# Antibody variants against serine acetyltransferase

The target was serine acetyltransferase from Vibrionaceae: MLLLIRLVTYCIRRILGINSQISYQCAIGRRVRLPHRGDGVIISKYASIGNGVTIFQQVTIGINESKDEKNKKIIIGDGCYISSGAKIISCRLGDNVKVAPNRVVYKDANDNETLL

The starting antibody Fv, with its heavy chain (HC) and light chain (LC) each numbered sequentially, was: VH: QVQLVESGGGVVRPGRSLRLSCAASGFFLMFYSMNWVRQAPGKGLEWVAYIDNAYGEQYYRDSVKGRFTISRDDSKNTLYLQMNSLRTEDTAVYYCARTEWKYDKSLGPYGYMDVWGLGTTVTVSS VL: DIVMTQSPLSLSVTPGEPASISCRSSQSLVDDYGNSMLDWYLQKPGHSPQLLIYLASKRFSGVPDRFSGSGSGTEYTLKISRVEAEDVGVYYCMQDYEMPYTFGQGTKLEIK

A model of the two together, with the target as the first chain:
Amino acid sequence: MLLLIRLVTYCIRRILGINSQISYQCAIGRRVRLPHRGDGVIISKYASIGNGVTIFQQVTIGINESKDEKNKKIIIGDGCYISSGAKIISCRLGDNVKVAPNRVVYKDANDNETLL
Amino acid sequence: QVQLVESGGGVVRPGRSLRLSCAASGFFLMFYSMNWVRQAPGKGLEWVAYIDNAYGEQYYRDSVKGRFTISRDDSKNTLYLQMNSLRTEDTAVYYCARTEWKYDKSLGPYGYMDVWGLGTTVTVSS
Amino acid sequence: DIVMTQSPLSLSVTPGEPASISCRSSQSLVDDYGNSMLDWYLQKPGHSPQLLIYLASKRFSGVPDRFSGSGSGTEYTLKISRVEAEDVGVYYCMQDYEMPYTFGQGTKLEIK
Repeated sequence: MLLLIRLVTYCIRRILGINSQISYQCAIGRRVRLPHRGDGVIISKYASIGNGVTIFQQVTIGINESKDEKNKKIIIGDGCYISSGAKIISCRLGDNVKVAPNRVVYKDANDNETLL
Repeated sequence: QVQLVESGGGVVRPGRSLRLSCAASGFFLMFYSMNWVRQAPGKGLEWVAYIDNAYGEQYYRDSVKGRFTISRDDSKNTLYLQMNSLRTEDTAVYYCARTEWKYDKSLGPYGYMDVWGLGTTVTVSS
Repeated sequence: DIVMTQSPLSLSVTPGEPASISCRSSQSLVDDYGNSMLDWYLQKPGHSPQLLIYLASKRFSGVPDRFSGSGSGTEYTLKISRVEAEDVGVYYCMQDYEMPYTFGQGTKLEIK
């Protein structure tokens, strides 16, 4: 039963072109939007995603493995807009931060910043 | 400095077409939803169209639906309004305006039109 | 469509005196979070509109504190505690509760 359900789920995802990996252990707020069906989105178990966040395709929210457990966390404030291909690595983004496409972010950002 | 500048207005006869452009500078258009708002001579403001910055959804007032098309090219930092089958009642100054969307824990999602363009004049007369 | 009705349509005020503009909607503008989705704009002569108040009562950045908004449901008010010469223009309320967004007719404020 479980194996058949997994196979059917896998086939449906491949037919629909769904290719994302989001950890069940990460905290995700309400009304998070995933344009392009979250294609290629990867979210670590260490992530906390605020409410109303928009995450475009091919975004990675991940960790710096060289940091200790406390400093591995990724915190995405409410209302952030994370453009396609951006990488958010072991840092804290304030509320309503805008991240440009393909930007690699590994330093904290204040509320309302635009990271180009 | 943050600025929106419209262009493409002019004088045309009914039934003709015009394409308006709205160029953004000082900010990246991709981060904002966009509006067209018009004002007929001596009249009040009238919302025309909206395009979002997540799913690309378009919304129109009924009187222009099917005739006007709002679009955006974020790589050129430019908003467009294609106006077909123009009527005399479409005569107005056309403004583009950006919507800043924000989220707050207690207020939820909200937005406002915080930056407006200078306007471009469209005159449709026979 | 939500009809927005402003009163008065014209207002002449002595400098330093208060002014009050009413805006009524044909249905409630209150969203699921309890927010009144009502904004106020000023269009000064020869200029583009500028945002004054959003969510019925919140002043936009850089707007003087003599401007205040109030109201909920279907009844809204913009107040100017002490009118100055730079406040001349046409004031519009607008609902962004649902599309199509709609404006009131405008209130022209003049100085005596």

All structures and binding effects described here were predicted by computation, not measured.

## Round 1: HC K105A

HC Lys105, in CDR-H3, only grazed the target's Asp78. Trimming it to alanine gave a large predicted loss against the starting design, and the antibody could no longer be placed reliably. The positive charge may have mattered more than so faint a contact suggested.

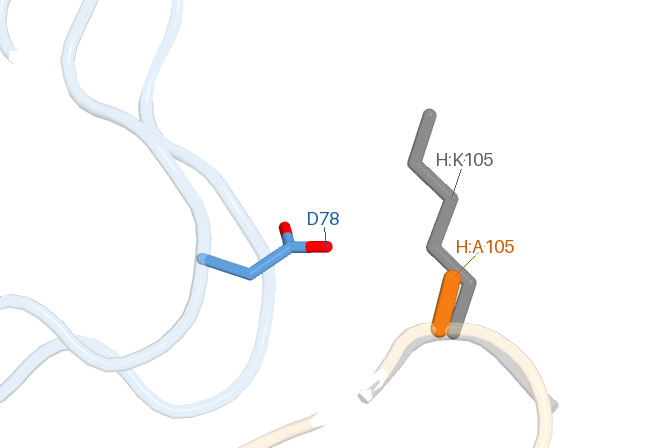
HC K105A near Asp78, with the old side chain in gray, the new one in orange and the target in blue. These views use one predicted model apiece and draw its polar contacts as dashes; only those that persist from model to model count as bonds in the text.

## Round 2: HC M30S

In CDR-H1, HC Met30 rested against target Pro101 and hydrogen-bonded through its backbone to target Tyr81. The predicted effect of serine here was negative. No dependable pose emerged, but a small polar side chain probably covered the proline ring poorly.

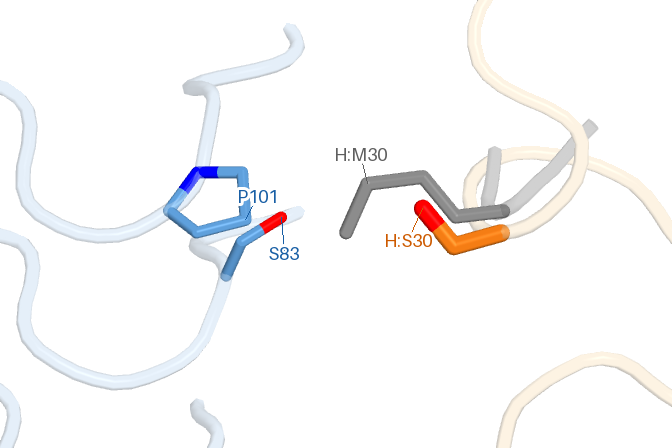
HC M30S beside target Ser83 and Pro101.

## Round 3: HC F31T

Threonine replaced HC Phe31, a CDR-H1 residue nestled among the target's Tyr81, Lys98, Val99, Ala100 and Thr114. The mutation was predicted to be severely damaging and left the binding mode uncertain. Threonine was likely too small to fill the ring's space.

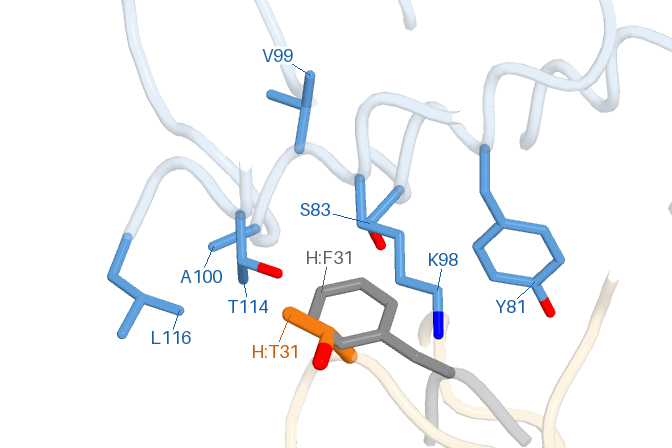
HC F31T among target residues including Tyr81, Lys98, Val99, Ala100 and Thr114.

## Round 4: HC F28S

HC Phe28, also in CDR-H1, leaned on target Leu116. Exchanging it for serine brought a large predicted loss. There was no trustworthy complex to inspect, though giving up a hydrophobic partner for the leucine was a plausible cause.

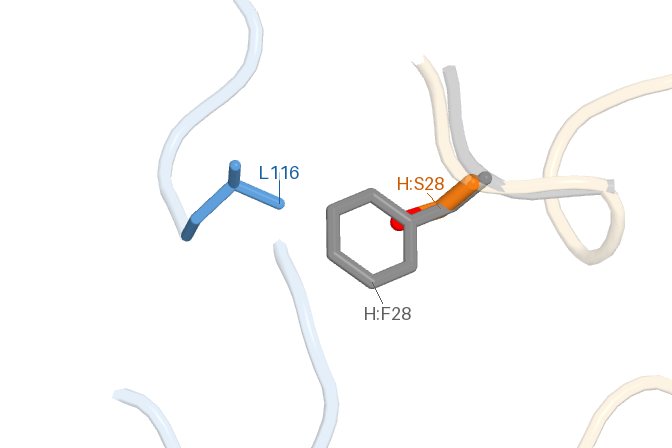
HC F28S next to target Leu116.

## Round 5: HC Y32V

Valine took the place of HC Tyr32, which lay against target Lys98 from CDR-H1. The predicted effect was strongly negative, with no reliable placement of the antibody. An aromatic face can cradle a lysine's hydrocarbon stem, and valine presumably lacked the reach.

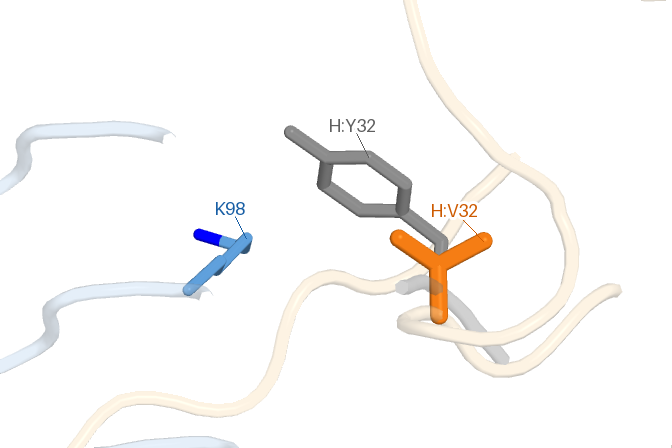
HC Y32V near target Lys98, with the variant laid onto the earlier design's pose.

## Round 6: HC Y55R

HC Tyr55, in CDR-H2, sat against target Arg33 and Pro35. Arginine at this position was predicted to be highly damaging, so the starting sequence remained the working design. The variant's pose was unresolved; it may have suffered both from losing the ring and from bringing positive charge near Arg33.

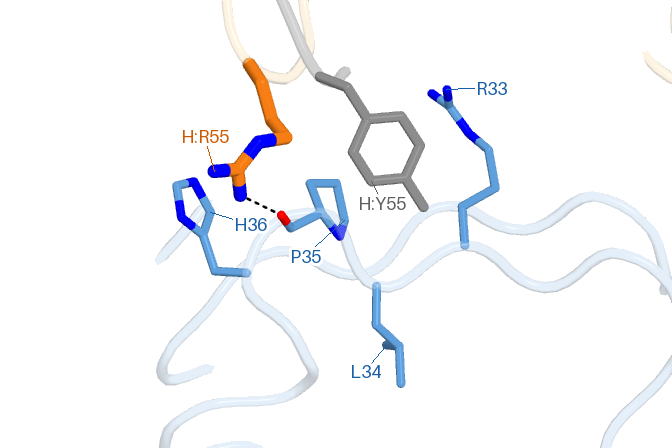
HC Y55R alongside target Arg33, Leu34, Pro35 and His36.

## Round 7: HC M30L

This round changed HC Met30, the partner of target Pro101 and Tyr81, to leucine. The mutation was predicted to be tolerated, without an advantage, and methionine stayed. Leucine preserved both the proline contact and the backbone hydrogen bond. Together with the serine result, this suggested that hydrophobic bulk mattered more than exact shape.

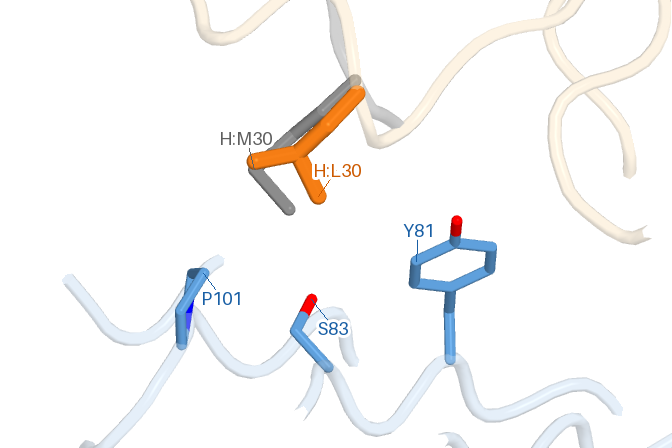
HC M30L with target Tyr81, Ser83 and Pro101.

## Round 8: HC F28L

Leucine was substituted for HC Phe28, opposite target Leu116. The result was a predicted gain, and the variant became the working design. The new side chain met the same target residue, so the contacts alone did not explain the improvement. Given serine's showing, the site seemed to need a hydrophobe, with leucine perhaps fitting more comfortably than a ring.

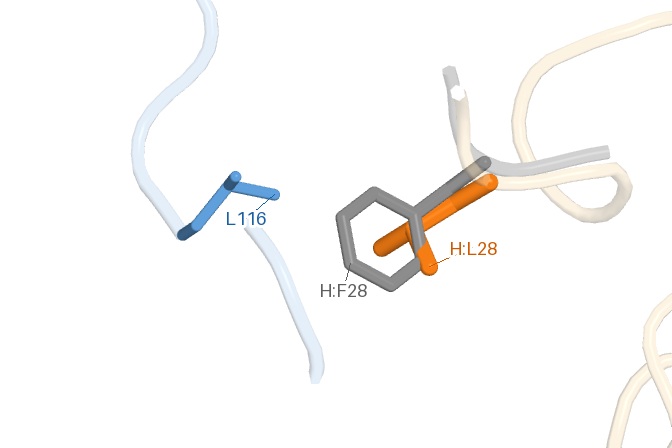
HC F28L next to target Leu116.

## Round 9: HC K102Q

In the working design, HC Lys102 of CDR-H3 lay against target Asn96. Changing it to glutamine had a neutral predicted effect, and lysine was retained. Glutamine kept that contact and formed hydrogen bonds to target Asn96 and Asn112. Such bonds may only have repaid the cost of taking polar groups out of water.

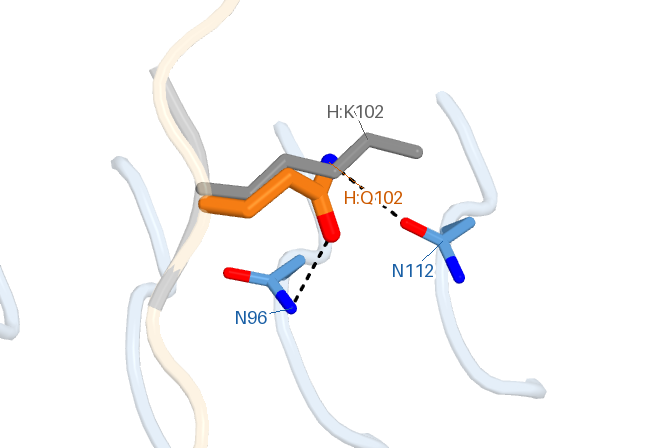
HC K102Q with target Asn96 and Asn112.

## Round 10: LC Y33F

LC Tyr33, in CDR-L1, both rested on target Arg31 and hydrogen-bonded to it. Phenylalanine, which lacks the hydroxyl, gave neither a predicted gain nor a loss and was not adopted. The ring contact survived while the hydrogen bond disappeared, implying that the bond contributed little.

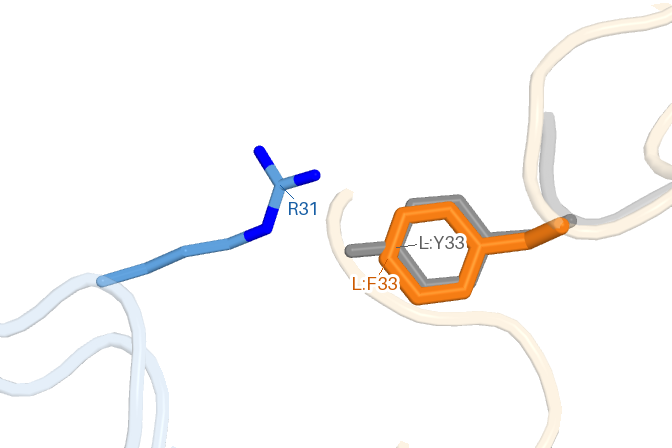
LC Y33F beside target Arg31.

## Round 11: HC N53E

HC Asn53, in CDR-H2, touched target Tyr81 and made a backbone hydrogen bond to it. Glutamate was predicted to be tolerated but no better, leaving the working design unchanged. It maintained both interactions and added a salt bridge to target Arg33, whose benefit may have been offset by the cost of desolvating the charges.

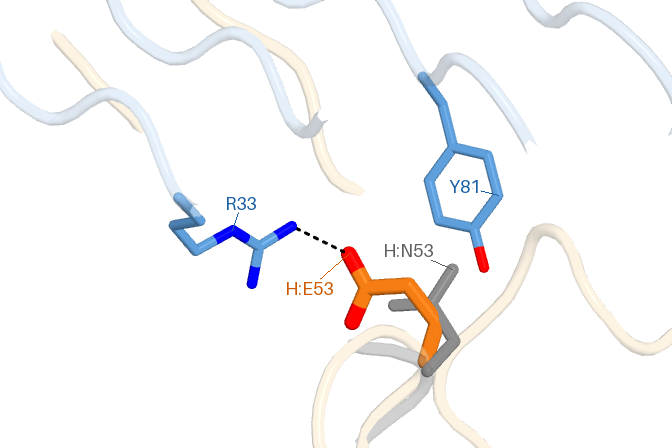
HC N53E with target Arg33 and Tyr81.

## Round 12: HC F31Y

Tyrosine added a hydroxyl to the ring of HC Phe31, amid target Tyr81, Lys98, Val99, Ala100 and Thr114. The predicted loss was large, and the complex could not be modelled with confidence. Since threonine had also fared badly, this looked like a snug site that needed filling but had no room for an extra polar group.

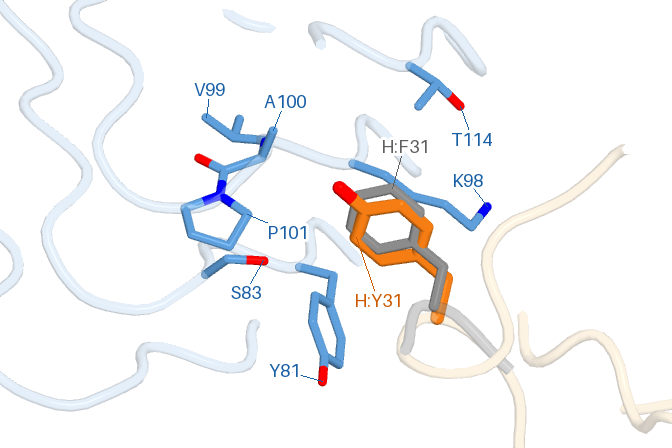
HC F31Y among target residues including Tyr81, Lys98, Val99, Ala100 and Thr114.

## Round 13: HC K105N

In the working design's model, HC Lys105 formed a salt bridge with target Asp78. Replacing it with asparagine was predicted to be damaging, so lysine stayed. Asparagine traded the bridge for a hydrogen bond to target Asn51. Both neutral replacements had now fallen short, pointing to a need for lysine's charge, its reach or both.

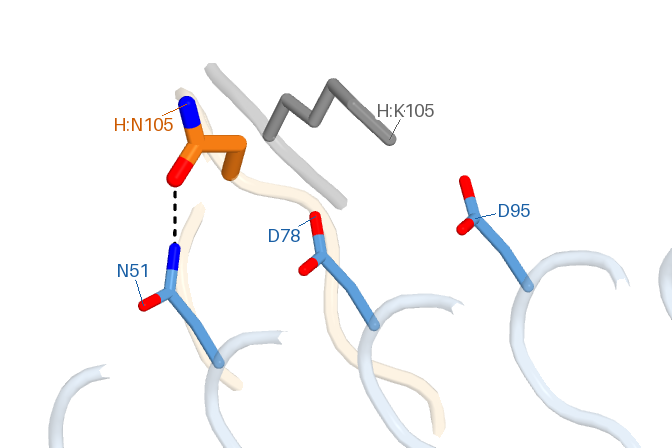
HC K105N near target Asn51, Asp78 and Asp95.

## Round 14: HC E100Y

HC Glu100, in CDR-H3, paired with target Lys98 in a salt bridge. The predicted effect of tyrosine here was strongly negative, and glutamate was kept. The ring only brushed target Lys98 and Asn112, while HC Lys102 lost its contact with target Asn96. Removing the charge pair probably unsettled the neighbouring stretch of loop as well.

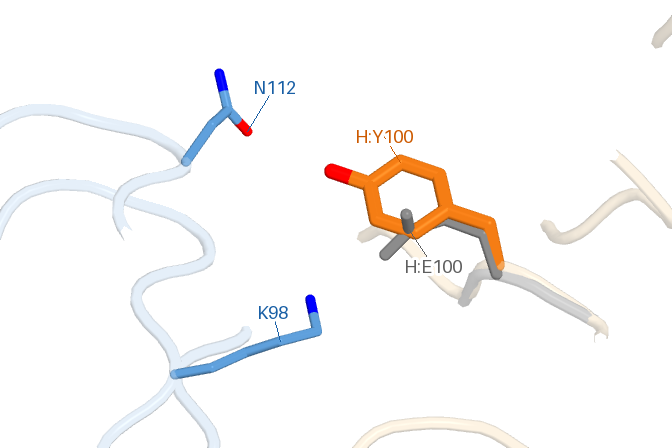
HC E100Y with target Lys98 and Asn112.

## Round 15: HC A54V

HC Ala54, in CDR-H2, was just within reach of target Arg33, Pro35, Thr54 and Phe56. Valine was predicted to be advantageous and joined HC F28L in the working design. Its branched side chain settled against the target's Arg33, Pro35 and Thr54, apparently filling space that alanine had left empty.

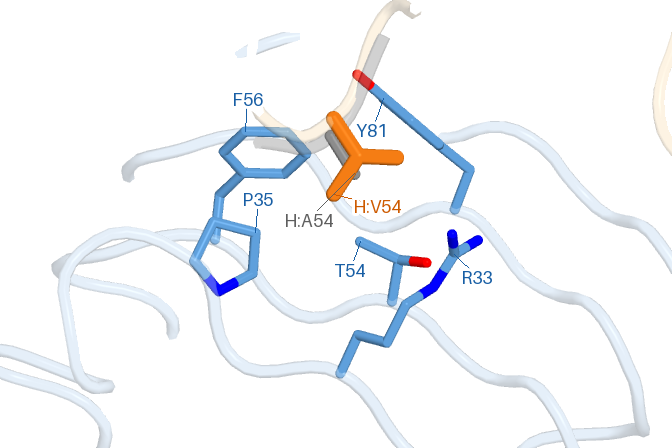
HC A54V with target Arg33, Pro35, Thr54, Phe56 and Tyr81.

## Round 16: HC Y103E

HC Tyr103, in CDR-H3, lay across target Asn51, Gly52 and Asp78, with a backbone hydrogen bond to target Asn96. Switching to glutamate produced a predicted gain and was carried forward. All those contacts persisted, and a salt bridge formed with target Arg31. Gaining a charge pair without giving up the existing fit was the likely benefit.

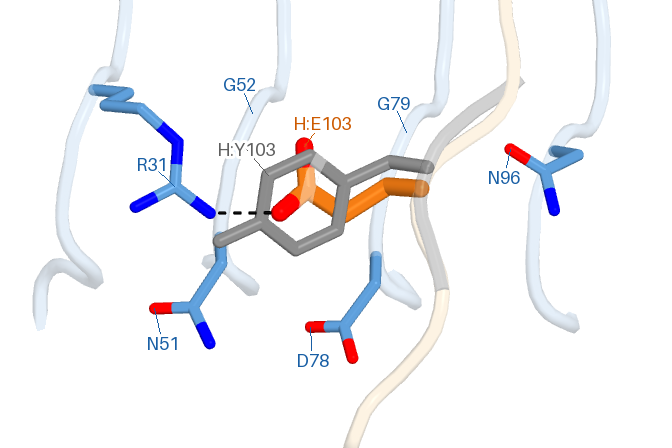
HC Y103E with target Arg31, Asn51, Gly52, Asp78, Gly79 and Asn96.

## The resulting design: HC F28L + A54V + Y103E

The best design overall combined these three heavy-chain mutations: VH: QVQLVESGGGVVRPGRSLRLSCAASGFLLMFYSMNWVRQAPGKGLEWVAYIDNVYGEQYYRDSVKGRFTISRDDSKNTLYLQMNSLRTEDTAVYYCARTEWKEDKSLGPYGYMDVWGLGTTVTVSS VL: DIVMTQSPLSLSVTPGEPASISCRSSQSLVDDYGNSMLDWYLQKPGHSPQLLIYLASKRFSGVPDRFSGSGSGTEYTLKISRVEAEDVGVYYCMQDYEMPYTFGQGTKLEIK

It showed a large predicted gain over the start, and its interface, formed with loops of the target, was modelled with confidence. In this model, HC Lys105 bridged to both Asp78 and Asp95 of the target, and HC Pro109 rested on target Arg31. HC Val54 retained close contact only with target Thr54, so its other contacts from round 15 were less certain.

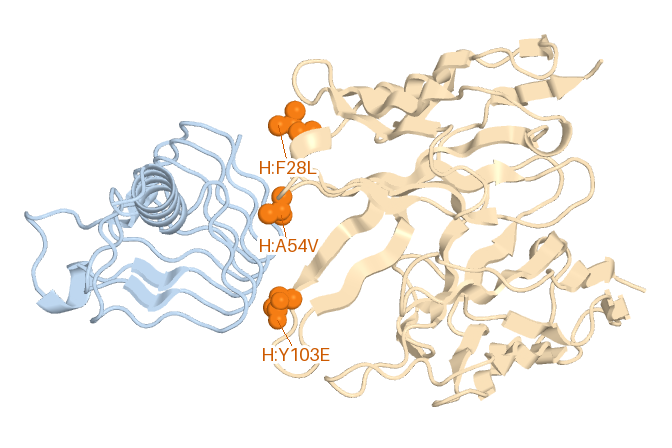
The whole final complex, with the target in pale blue, the binder in pale orange and the side chains that differ from the start as orange spheres.

## What this target wants from a binder

The predictions favored a well-fitted hydrophobic surface on CDR-H1. That meant leucine at HC 28 against target Leu116, methionine or leucine at HC 30 over target Pro101, phenylalanine at HC 31 in the site around target Tyr81 and Val99, and tyrosine at HC 32 along target Lys98. In CDR-H2, they preferred valine at HC 54 by target Thr54 and tyrosine at HC 55 on target Pro35.

From CDR-H3, they favored complementary charges: HC Glu100 for target Lys98, HC Glu103 for target Arg31, and HC Lys105 for target Asp78 and Asp95. Extra polar contacts at HC 53 and HC 102 brought no predicted advantage, and the hydroxyl of LC Tyr33 appeared dispensable.

The changes to avoid, by these predictions, were small polar residues at HC 28, 30 or 31, an added hydroxyl on HC Phe31, valine at HC 32, arginine at HC 55, and loss of the charge at HC 100 or 105.